# A minibinder against a DUF503 protein

The target is a DUF503 domain-containing protein from Candidatus Coatesbacteria.

Target sequence: MLYVGVLEAELFIPEARSKKERRRVVNSLKERARSRYKIAAAEVGDADRLQAATLAFATAAGSCTTVEETLDTIERLVYSGEAEVTWIRRAVRSAEELWD

Starting binder: MEEIIFNRREFEAIEVETRRGKVLALRRRRGSEELTLPVFYLPEEGKAYLAYMGKPYQVIFEGDRIILRKLDMTMRELYEIVKDSYGNYEELLR

Predicted complex (target, then binder):
């Protein structure tokens, strides 16, 4: 059965004194998620905030356990970065929840 | 003076491993959904803080409630207060 997991993380980037520095921090997390774990990653929300960013991640698998483990890995990745995490929210949805 | 009120019974205190070390966080689980809020504790003042949806709050534990009281400051100002406050939070969890 299909399961889809999503995770949103809000970041405060105290060292972002320029748009270049902000982009470096944000892109580093996105690229590590994509290349290391083969998951979808995107910046969402208002990108005009110099010292804040919202990142979204998504994964799919044939079991809830696999999706949950991937979300745990993403969460650890996000916490290991240069930015301060201010909140994380995540959810898992089954095929029945998505299609019905 | 804006306040957000959470049901304390819905939250658990956990430790999260960050680049700067272990940090206290409040986690709420509702079925397959999960919210995690890192907390900054200042033991010198006996106060806890967090940022939620881009705004800084003082965290107050009162009976069965967690009260987020909005601070009259910027996120930068909050960060300057808490940036060196990764320490022992056992007293906060009493």
């Amino acid at each position: 059965m299909l399961y889809v997991g999503v995770l949103e993380a809000e970041l405060f980037i105290p060292e972002a004194r320029s748009k270049k520095e902000r982009r470096r921090v944000v892109n580093s997390l996105k690229e590590r998620a994509r290349s290391r774990y083969k998951i979808a990653a995107a910046e969402v929300g208002d990108a005009d905030r110099l010292q804040a960013a919202t990142l979204a991640f998504a994964t799919a698998a044939g079991s809830c356990t696999t999706v949950e483990e991937t979300l745990d890995t993403i969460e650890r990745l996000v916490y290991s970065g240069e930015a301060e995490v201010t909140w994380i929210r995540r959810a898992v949805r089954s095929a029945e929840e998505l299609w019905d | 003076m804006e306040e957000i009120i959470f049901n304390r019974r819905e939250f658990e205190a956990i430790e999260v491993e960050t680049r700067r070390g272990k940090v206290l966080a409040l986690r709420r689980r509702r079925g397959s959904e999960e919210l995690t809020l890192p907390v900054f504790y200042l033991p010198e003042e006996g106060k806890a803080y967090l940022a939620y949806m881009g705004k800084p709050y003082q965290v107050i534990f009162e009976g069965d409630r967690i009260i987020l009281r909005k601070l009259d400051m910027t996120m930068r100002e909050l960060y300057e207060i808490v940036k060196d406050s990764y320490g022992n939070y056992e007293e906060l969890l009493r």

All structures, and the effects of all substitutions, are computed rather than measured.

## The binder's strands and helix

The first variant combines Leu37Val and Tyr79Leu. The binder's strand residue Leu37 rests against target Trp87, and its helix residue Tyr79 covers target Phe12, Pro14 and Glu84. Together, these substitutions greatly weaken predicted binding. No reliable bound arrangement emerges. Both side chains shrink, so lost nonpolar contact is a plausible cause. The starting design remains the parent sequence.

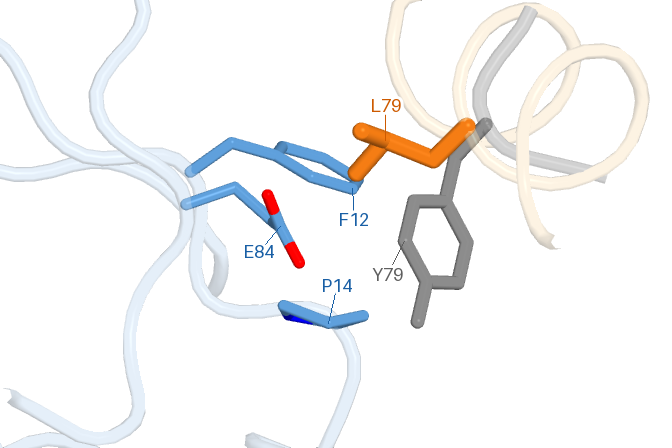
Tyr79Leu, laid onto the parent's pose near target Phe12, Pro14 and Glu84, with the old side chain gray, the new one orange and target residues blue. These views use one predicted model apiece and draw its polar contacts as dashes; the discussion ignores those that don't recur across predictions.

Next come Glu34Lys and Ala51Glu, both in binder strands. Glu34 makes a backbone hydrogen bond and a salt bridge with target Arg90, though it also lies near the like-charged target Glu75. Ala51 touches target Thr86. The pair is a large loss for predicted binding, and the binder's placement becomes uncertain. Lysine may repel Arg90, or glutamate may be costly to bury against Thr86.

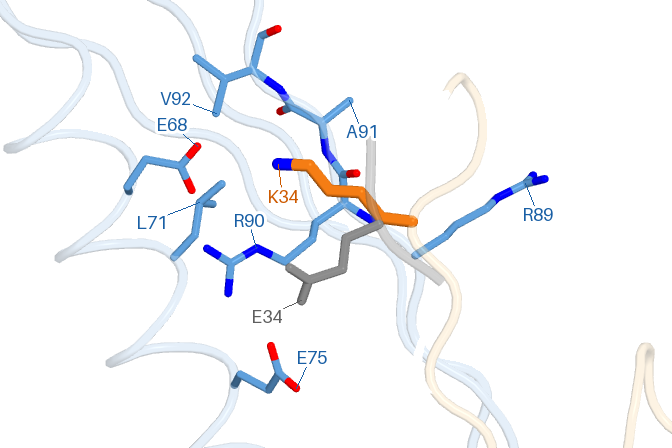
Glu34Lys, laid onto the parent's pose near target Glu75 and Arg90.

The following variant carries Glu33Asp, Glu34Ala and Arg76Tyr. Binder Glu33 and Glu34 form salt bridges with target Arg93 and Arg90, respectively, while helix residue Arg76 hydrogen-bonds to target Gln51 and the backbone of Pro14. The variant is predicted to be about as able to bind as its parent, which stays in place. Asp33 keeps its salt bridge, Ala34 keeps the backbone bond to Arg90, and Tyr76 only grazes the target. The side-chain charge at 34 therefore looks dispensable, although opposing effects could be cancelling.

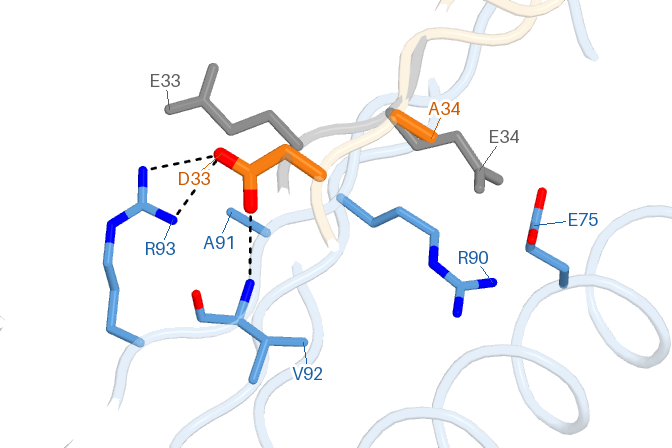
Glu34Ala and Glu33Asp beside target Arg90, Ala91, Val92 and Arg93.

Now Ala51Phe enlarges the binder residue touching target Thr86, and Arg76Gln replaces the one reaching target Pro14 and Gln51. These substitutions strengthen predicted binding. Phe51 still lies against Thr86, and Gln76 still touches Pro14 and hydrogen-bonds to Gln51. No new partner explains the gain, though the ring may bury more surface. Both substitutions enter the parent sequence.

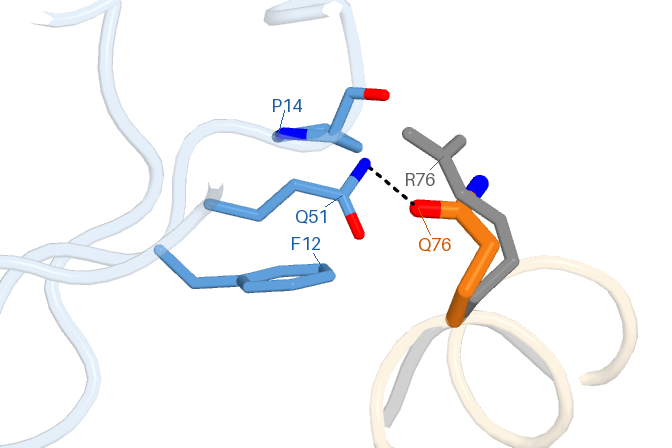
Arg76Gln beside target Phe12, Pro14 and Gln51.

## The pairing strand and its surroundings

The next variant combines Ser32Arg, Phe40Tyr and Lys83Arg. Binder loop residue Ser32 hydrogen-bonds to target Val92 and Arg93, strand residue Phe40 leans on target Glu84, and helix residue Lys83 has no consistent partner. The combination is a gain for predicted binding. Arg32 keeps the backbone pairing with Val92 and adds a salt bridge to target Glu97. The new hydroxyl of Tyr40 bonds to target Glu84, as does binder Tyr86, while Arg83 finds no lasting contact. Better partners for two target carboxylates probably account for the gain, and all three substitutions are carried forward.

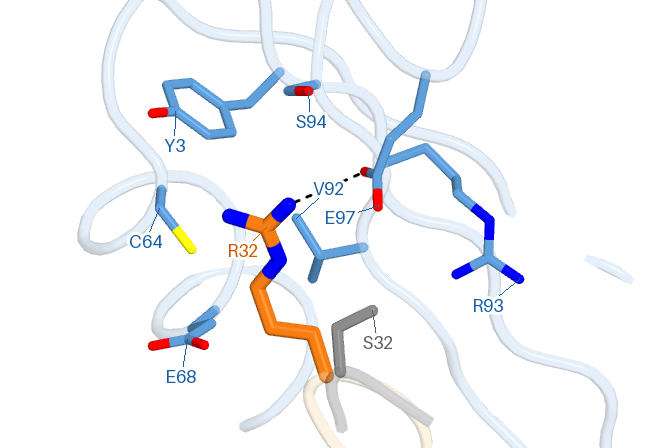
Ser32Arg near target Val92, Arg93 and Glu97.

Thr36Trp and Met75Trp place two large rings on the binder. Thr36 pairs through its backbone with target Ile88, and helix residue Met75 touches target Phe12. This variant is expected to be far less able to bind. Trp36 adds contacts with target Glu75 and Ile88, and Trp75 reaches target Gln51, but binder Arg32 loses its salt bridge and Gln76 slips off target Phe12 and Pro14. The extra bulk may disturb the fit, so added contacts need not mean a better interface.

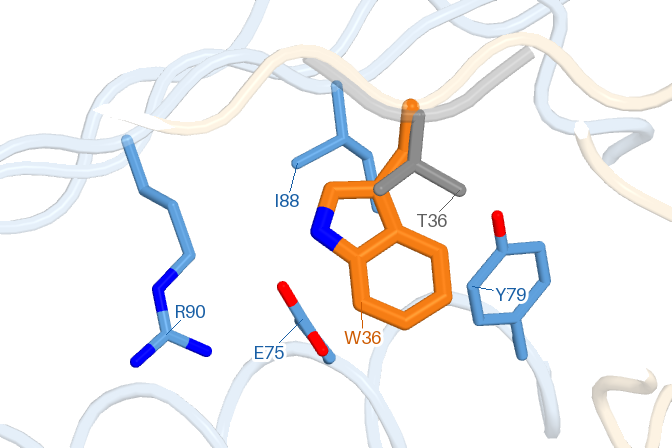
Thr36Trp among target Glu75, Tyr79, Ile88 and Arg90.

Next are Val16Thr, Glu17Tyr and Met53Glu. In one binder strand, Val16 rests on target Tyr79 and Glu17 just brushes it, while loop residue Met53 lies against target Trp87. The substitutions weaken predicted binding. Thr16 holds its contact and Tyr17 gains none, but Glu53 largely leaves Trp87. Two nonpolar side chains facing aromatic rings have become polar, which probably suits those surfaces poorly.

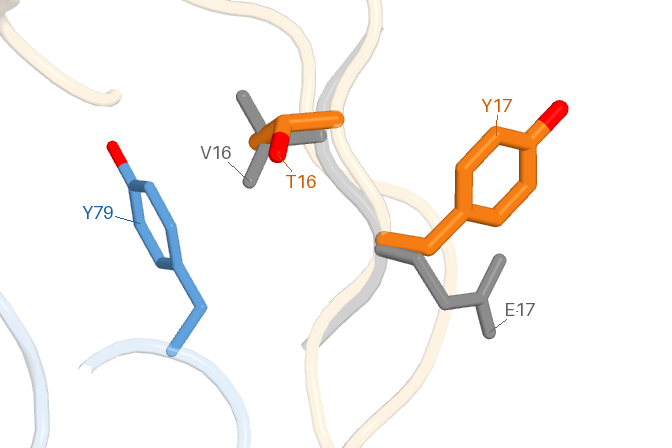
Val16Thr and Glu17Tyr beside target Tyr79.

Glu34Asp shortens the binder's partner for target Arg90, and Phe51Glu replaces the ring on target Thr86. The pair is a severe loss for predicted binding, leaving no dependable model of the complex. Both variants with glutamate at binder position 51 behave this way, which suggests that a negative charge is unwelcome there. However, both also alter position 34.

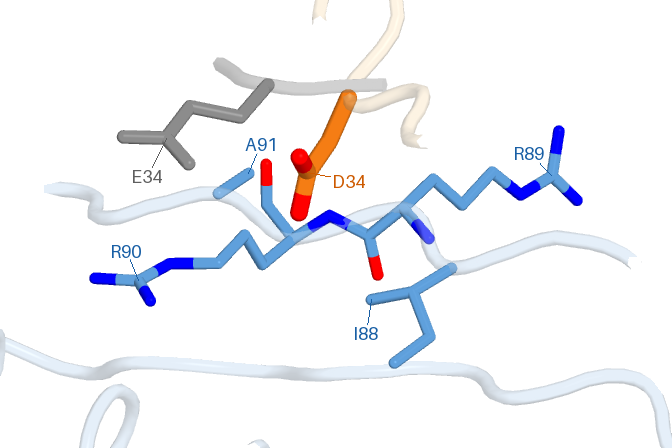
Glu34Asp, laid onto the parent's pose near target Ile88, Arg89, Arg90 and Ala91.

## Around target Arg90 to Glu97

The next variant carries Glu33Gln, Leu37Ala and Phe51Ala. These binder residues contact target Arg93, Trp87 and Thr86, respectively. The variant is predicted to be less able to bind. Gln33 still touches Arg93 but cannot form a salt bridge, Ala37 hardly reaches Trp87, and Ala51 offers Thr86 only a methyl group. Lost charge pairing and thinner packing could both contribute.

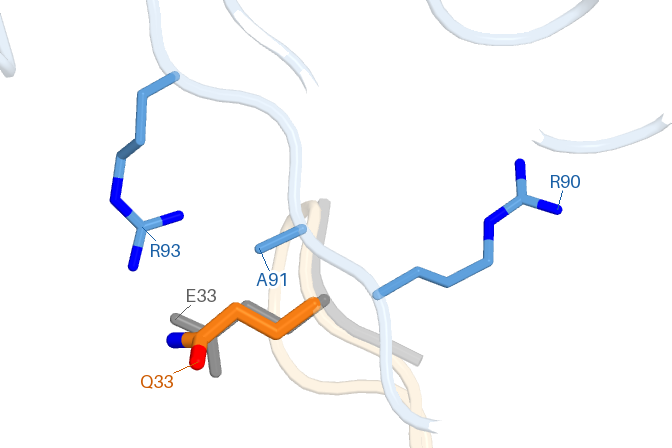
Glu33Gln beside target Arg90, Ala91 and Arg93.

Glu33Gln now appears with Arg32Val. In the parent sequence, binder positions 32 and 33 make salt bridges to target Glu97 and Arg93. These substitutions sharply weaken predicted binding. Val32 preserves the backbone pairing with target Val92, but both salt bridges disappear and Gln33 makes only glancing contact. Backbone pairing alone seems insufficient at this end of the interface.

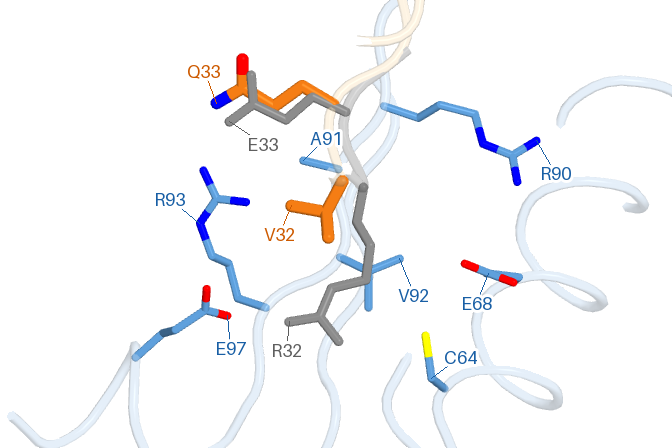
Arg32Val and Glu33Gln near target Val92, Arg93 and Glu97.

Arg32Lys keeps the binder's positive charge near target Glu97, while Gln76Ala trims a residue touching target Phe12, Pro14 and Gln51. The pair is a loss for predicted binding. Lys32 lies against target Cys64 and Val92 without bridging to Glu97, and Ala76 scarcely meets the target. Arginine's reach and broad charged tip may matter at 32, though the trimmed helix contact could also be responsible.

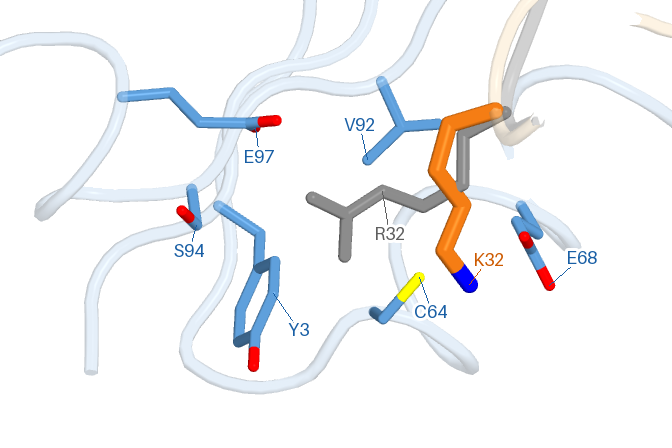
Arg32Lys among target Cys64, Val92 and Glu97.

Glu33Lys, Glu34Phe and Tyr86His follow. The binder glutamates pair with target Arg93 and Arg90, and loop residue Tyr86 hydrogen-bonds to target Glu84. This variant is expected to bind less well. Lys33 puts a positive charge beside Arg93, Phe34 retains the backbone bond without the salt bridge, and His86 has no regular partner. Repulsion at 33 is one likely contributor.

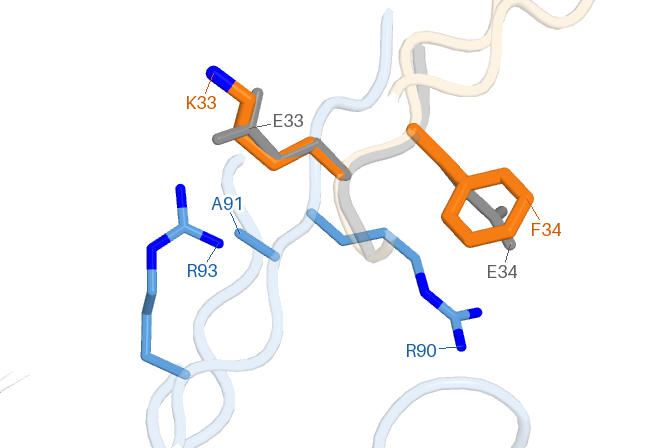
Glu34Phe and Glu33Lys beside target Arg90, Ala91 and Arg93.

The next variant pairs Arg20Pro with Glu34Val. Binder loop residue Arg20 forms a salt bridge with target Glu84, as Glu34 does with target Arg90. The substitutions weaken predicted binding. Val34 keeps its backbone bond and packing, whereas Pro20 loses steady contact with the target. Since alanine at 34 appears tolerated, suspicion falls more on position 20, where proline removes a charge and constrains the loop.

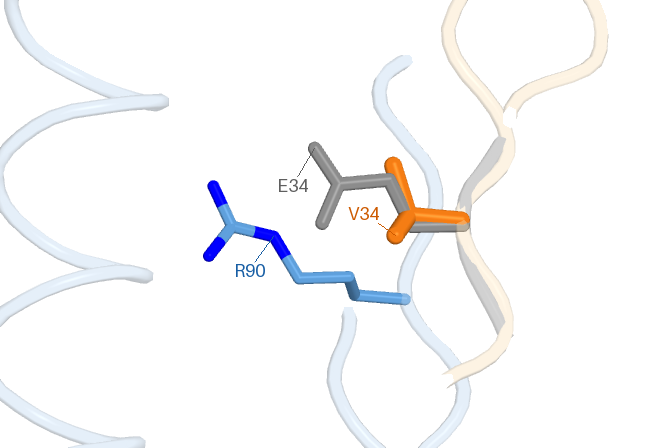
Glu34Val beside target Arg90.

Glu33Arg reverses the binder's charge opposite target Arg93, and Phe51Tyr adds a hydroxyl to the ring on target Thr86. Together they are a loss for predicted binding. Arg33 now faces a like charge. Tyr51 reaches target Phe12, but binder Gln76 loses its contact there. Every variant that removes the negative charge at 33 fares worse, which supports a role for that salt bridge even though none changes it alone.

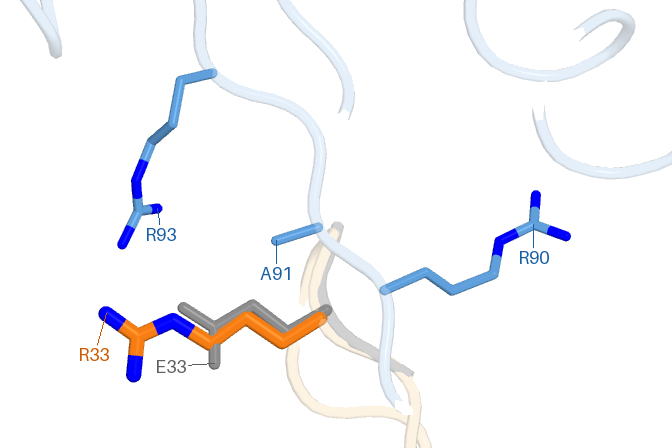
Glu33Arg near target Arg90, Ala91 and Arg93.

## Around target Phe12 and Thr86

Phe51Val and Gln76Leu alter the binder residues that touch target Thr86 and target Phe12, Pro14 and Gln51, respectively. The variant is predicted to be less able to bind. Val51 still meets Thr86 with a smaller side chain, while Leu76 only skims its neighbors and cannot hydrogen-bond to Gln51. Looser packing at either site may be the cause.

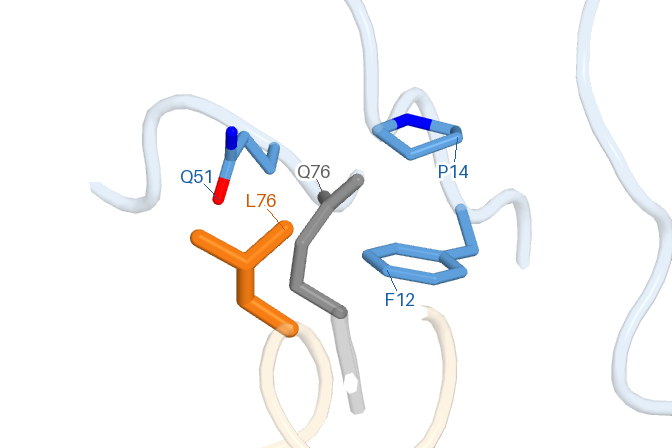
Gln76Leu near target Phe12, Pro14 and Gln51.

Met75Leu and Gln76Lys change adjacent binder helix residues. Both touch target Phe12, and Gln76 also contacts target Pro14 and Gln51. The substitutions weaken predicted binding. Leu75 stays on Phe12, but Lys76 makes only faint contacts. Binder Gly54 gains a backbone hydrogen bond to target Glu10, apparently too little to offset a poorer helix fit.

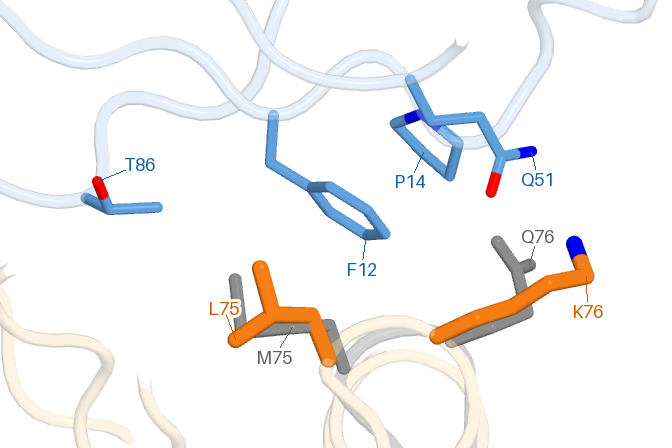
Gln76Lys and Met75Leu near target Phe12, Pro14, Gln51 and Thr86.

Pro38Arg comes with Gln76Val. Binder Pro38 sits in the pairing strand against target Tyr79, and Gln76 contacts target Phe12, Pro14 and Gln51. The pair is a gain for predicted binding and is carried forward. Arg38 forms a salt bridge with target Glu84 and a backbone hydrogen bond with target Thr86. Proline lacks an amide hydrogen, so replacing it plausibly extends the strand pairing. Val76 rests on Phe12, which binder Phe51 now also touches. Binder Arg27 bridges to target Glu75 and Gly54 bonds to target Glu10, while binder Glu34 loses its salt bridge and Tyr86 its hydrogen bond. Arg38 offers the clearer explanation, but its effect cannot be separated from that of Val76.

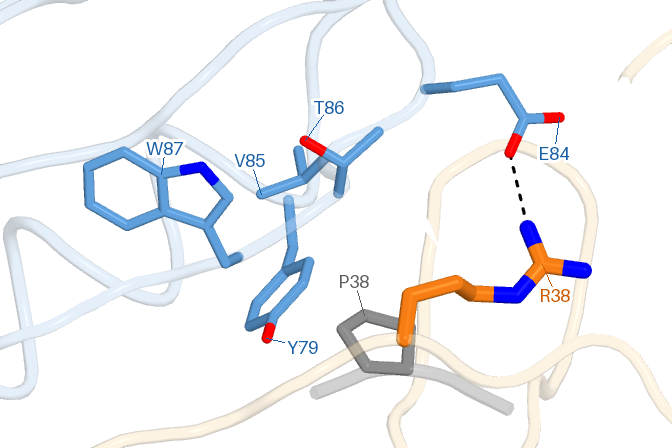
Pro38Arg among target Tyr79, Glu84, Val85, Thr86 and Trp87.

## The interface as a whole

That last variant is the best overall. It differs from the start by Ser32Arg, Pro38Arg, Phe40Tyr, Ala51Phe, Arg76Val and Lys83Arg. Its predicted binding is far better than the starting design's, and its interface is modelled with confidence.

Final binder: MEEIIFNRREFEAIEVETRRGKVLALRRRRGREELTLRVYYLPEEGKAYLFYMGKPYQVIFEGDRIILRKLDMTMVELYEIVRDSYGNYEELLR

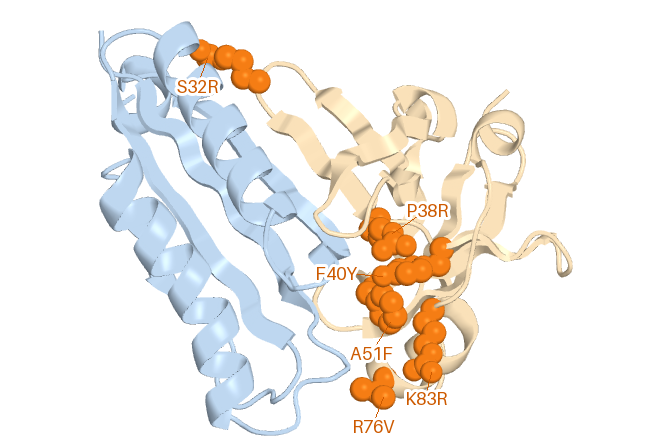
The final complex, with the target pale blue, the binder pale orange and side chains that differ from the start as orange spheres.

The predictions favor a binder that pairs backbone to backbone with the target's strand, with binder positions 32, 34, 36 and 38 meeting target Val92, Arg90, Ile88 and Thr86. Side-chain charges flank this pairing: arginine at 32 for target Glu97, an acidic residue at 33 for target Arg93, and arginines at 20 and 38, with tyrosine at 40, for target Glu84. The salt bridge from binder position 34 appears optional.

They also favor nonpolar cover for the target's aromatic residues. Binder Phe51, Met75, Val76 and Tyr79 surround target Phe12, binder Tyr52 and Met53 lie on target Trp87, and binder Val16 lies on target Tyr79. Position 76 follows no simple rule, since glutamine and valine both appear in improved variants and leucine does not.

The predictions argue against glutamate at binder position 51 or 53, a neutral or positive residue at 33, proline at 20 or 38, smaller side chains at 37 and 79, and tryptophans at 36 and 75 together. Each of these preferences is inferred from variants with several substitutions, so the role of any single residue remains tentative.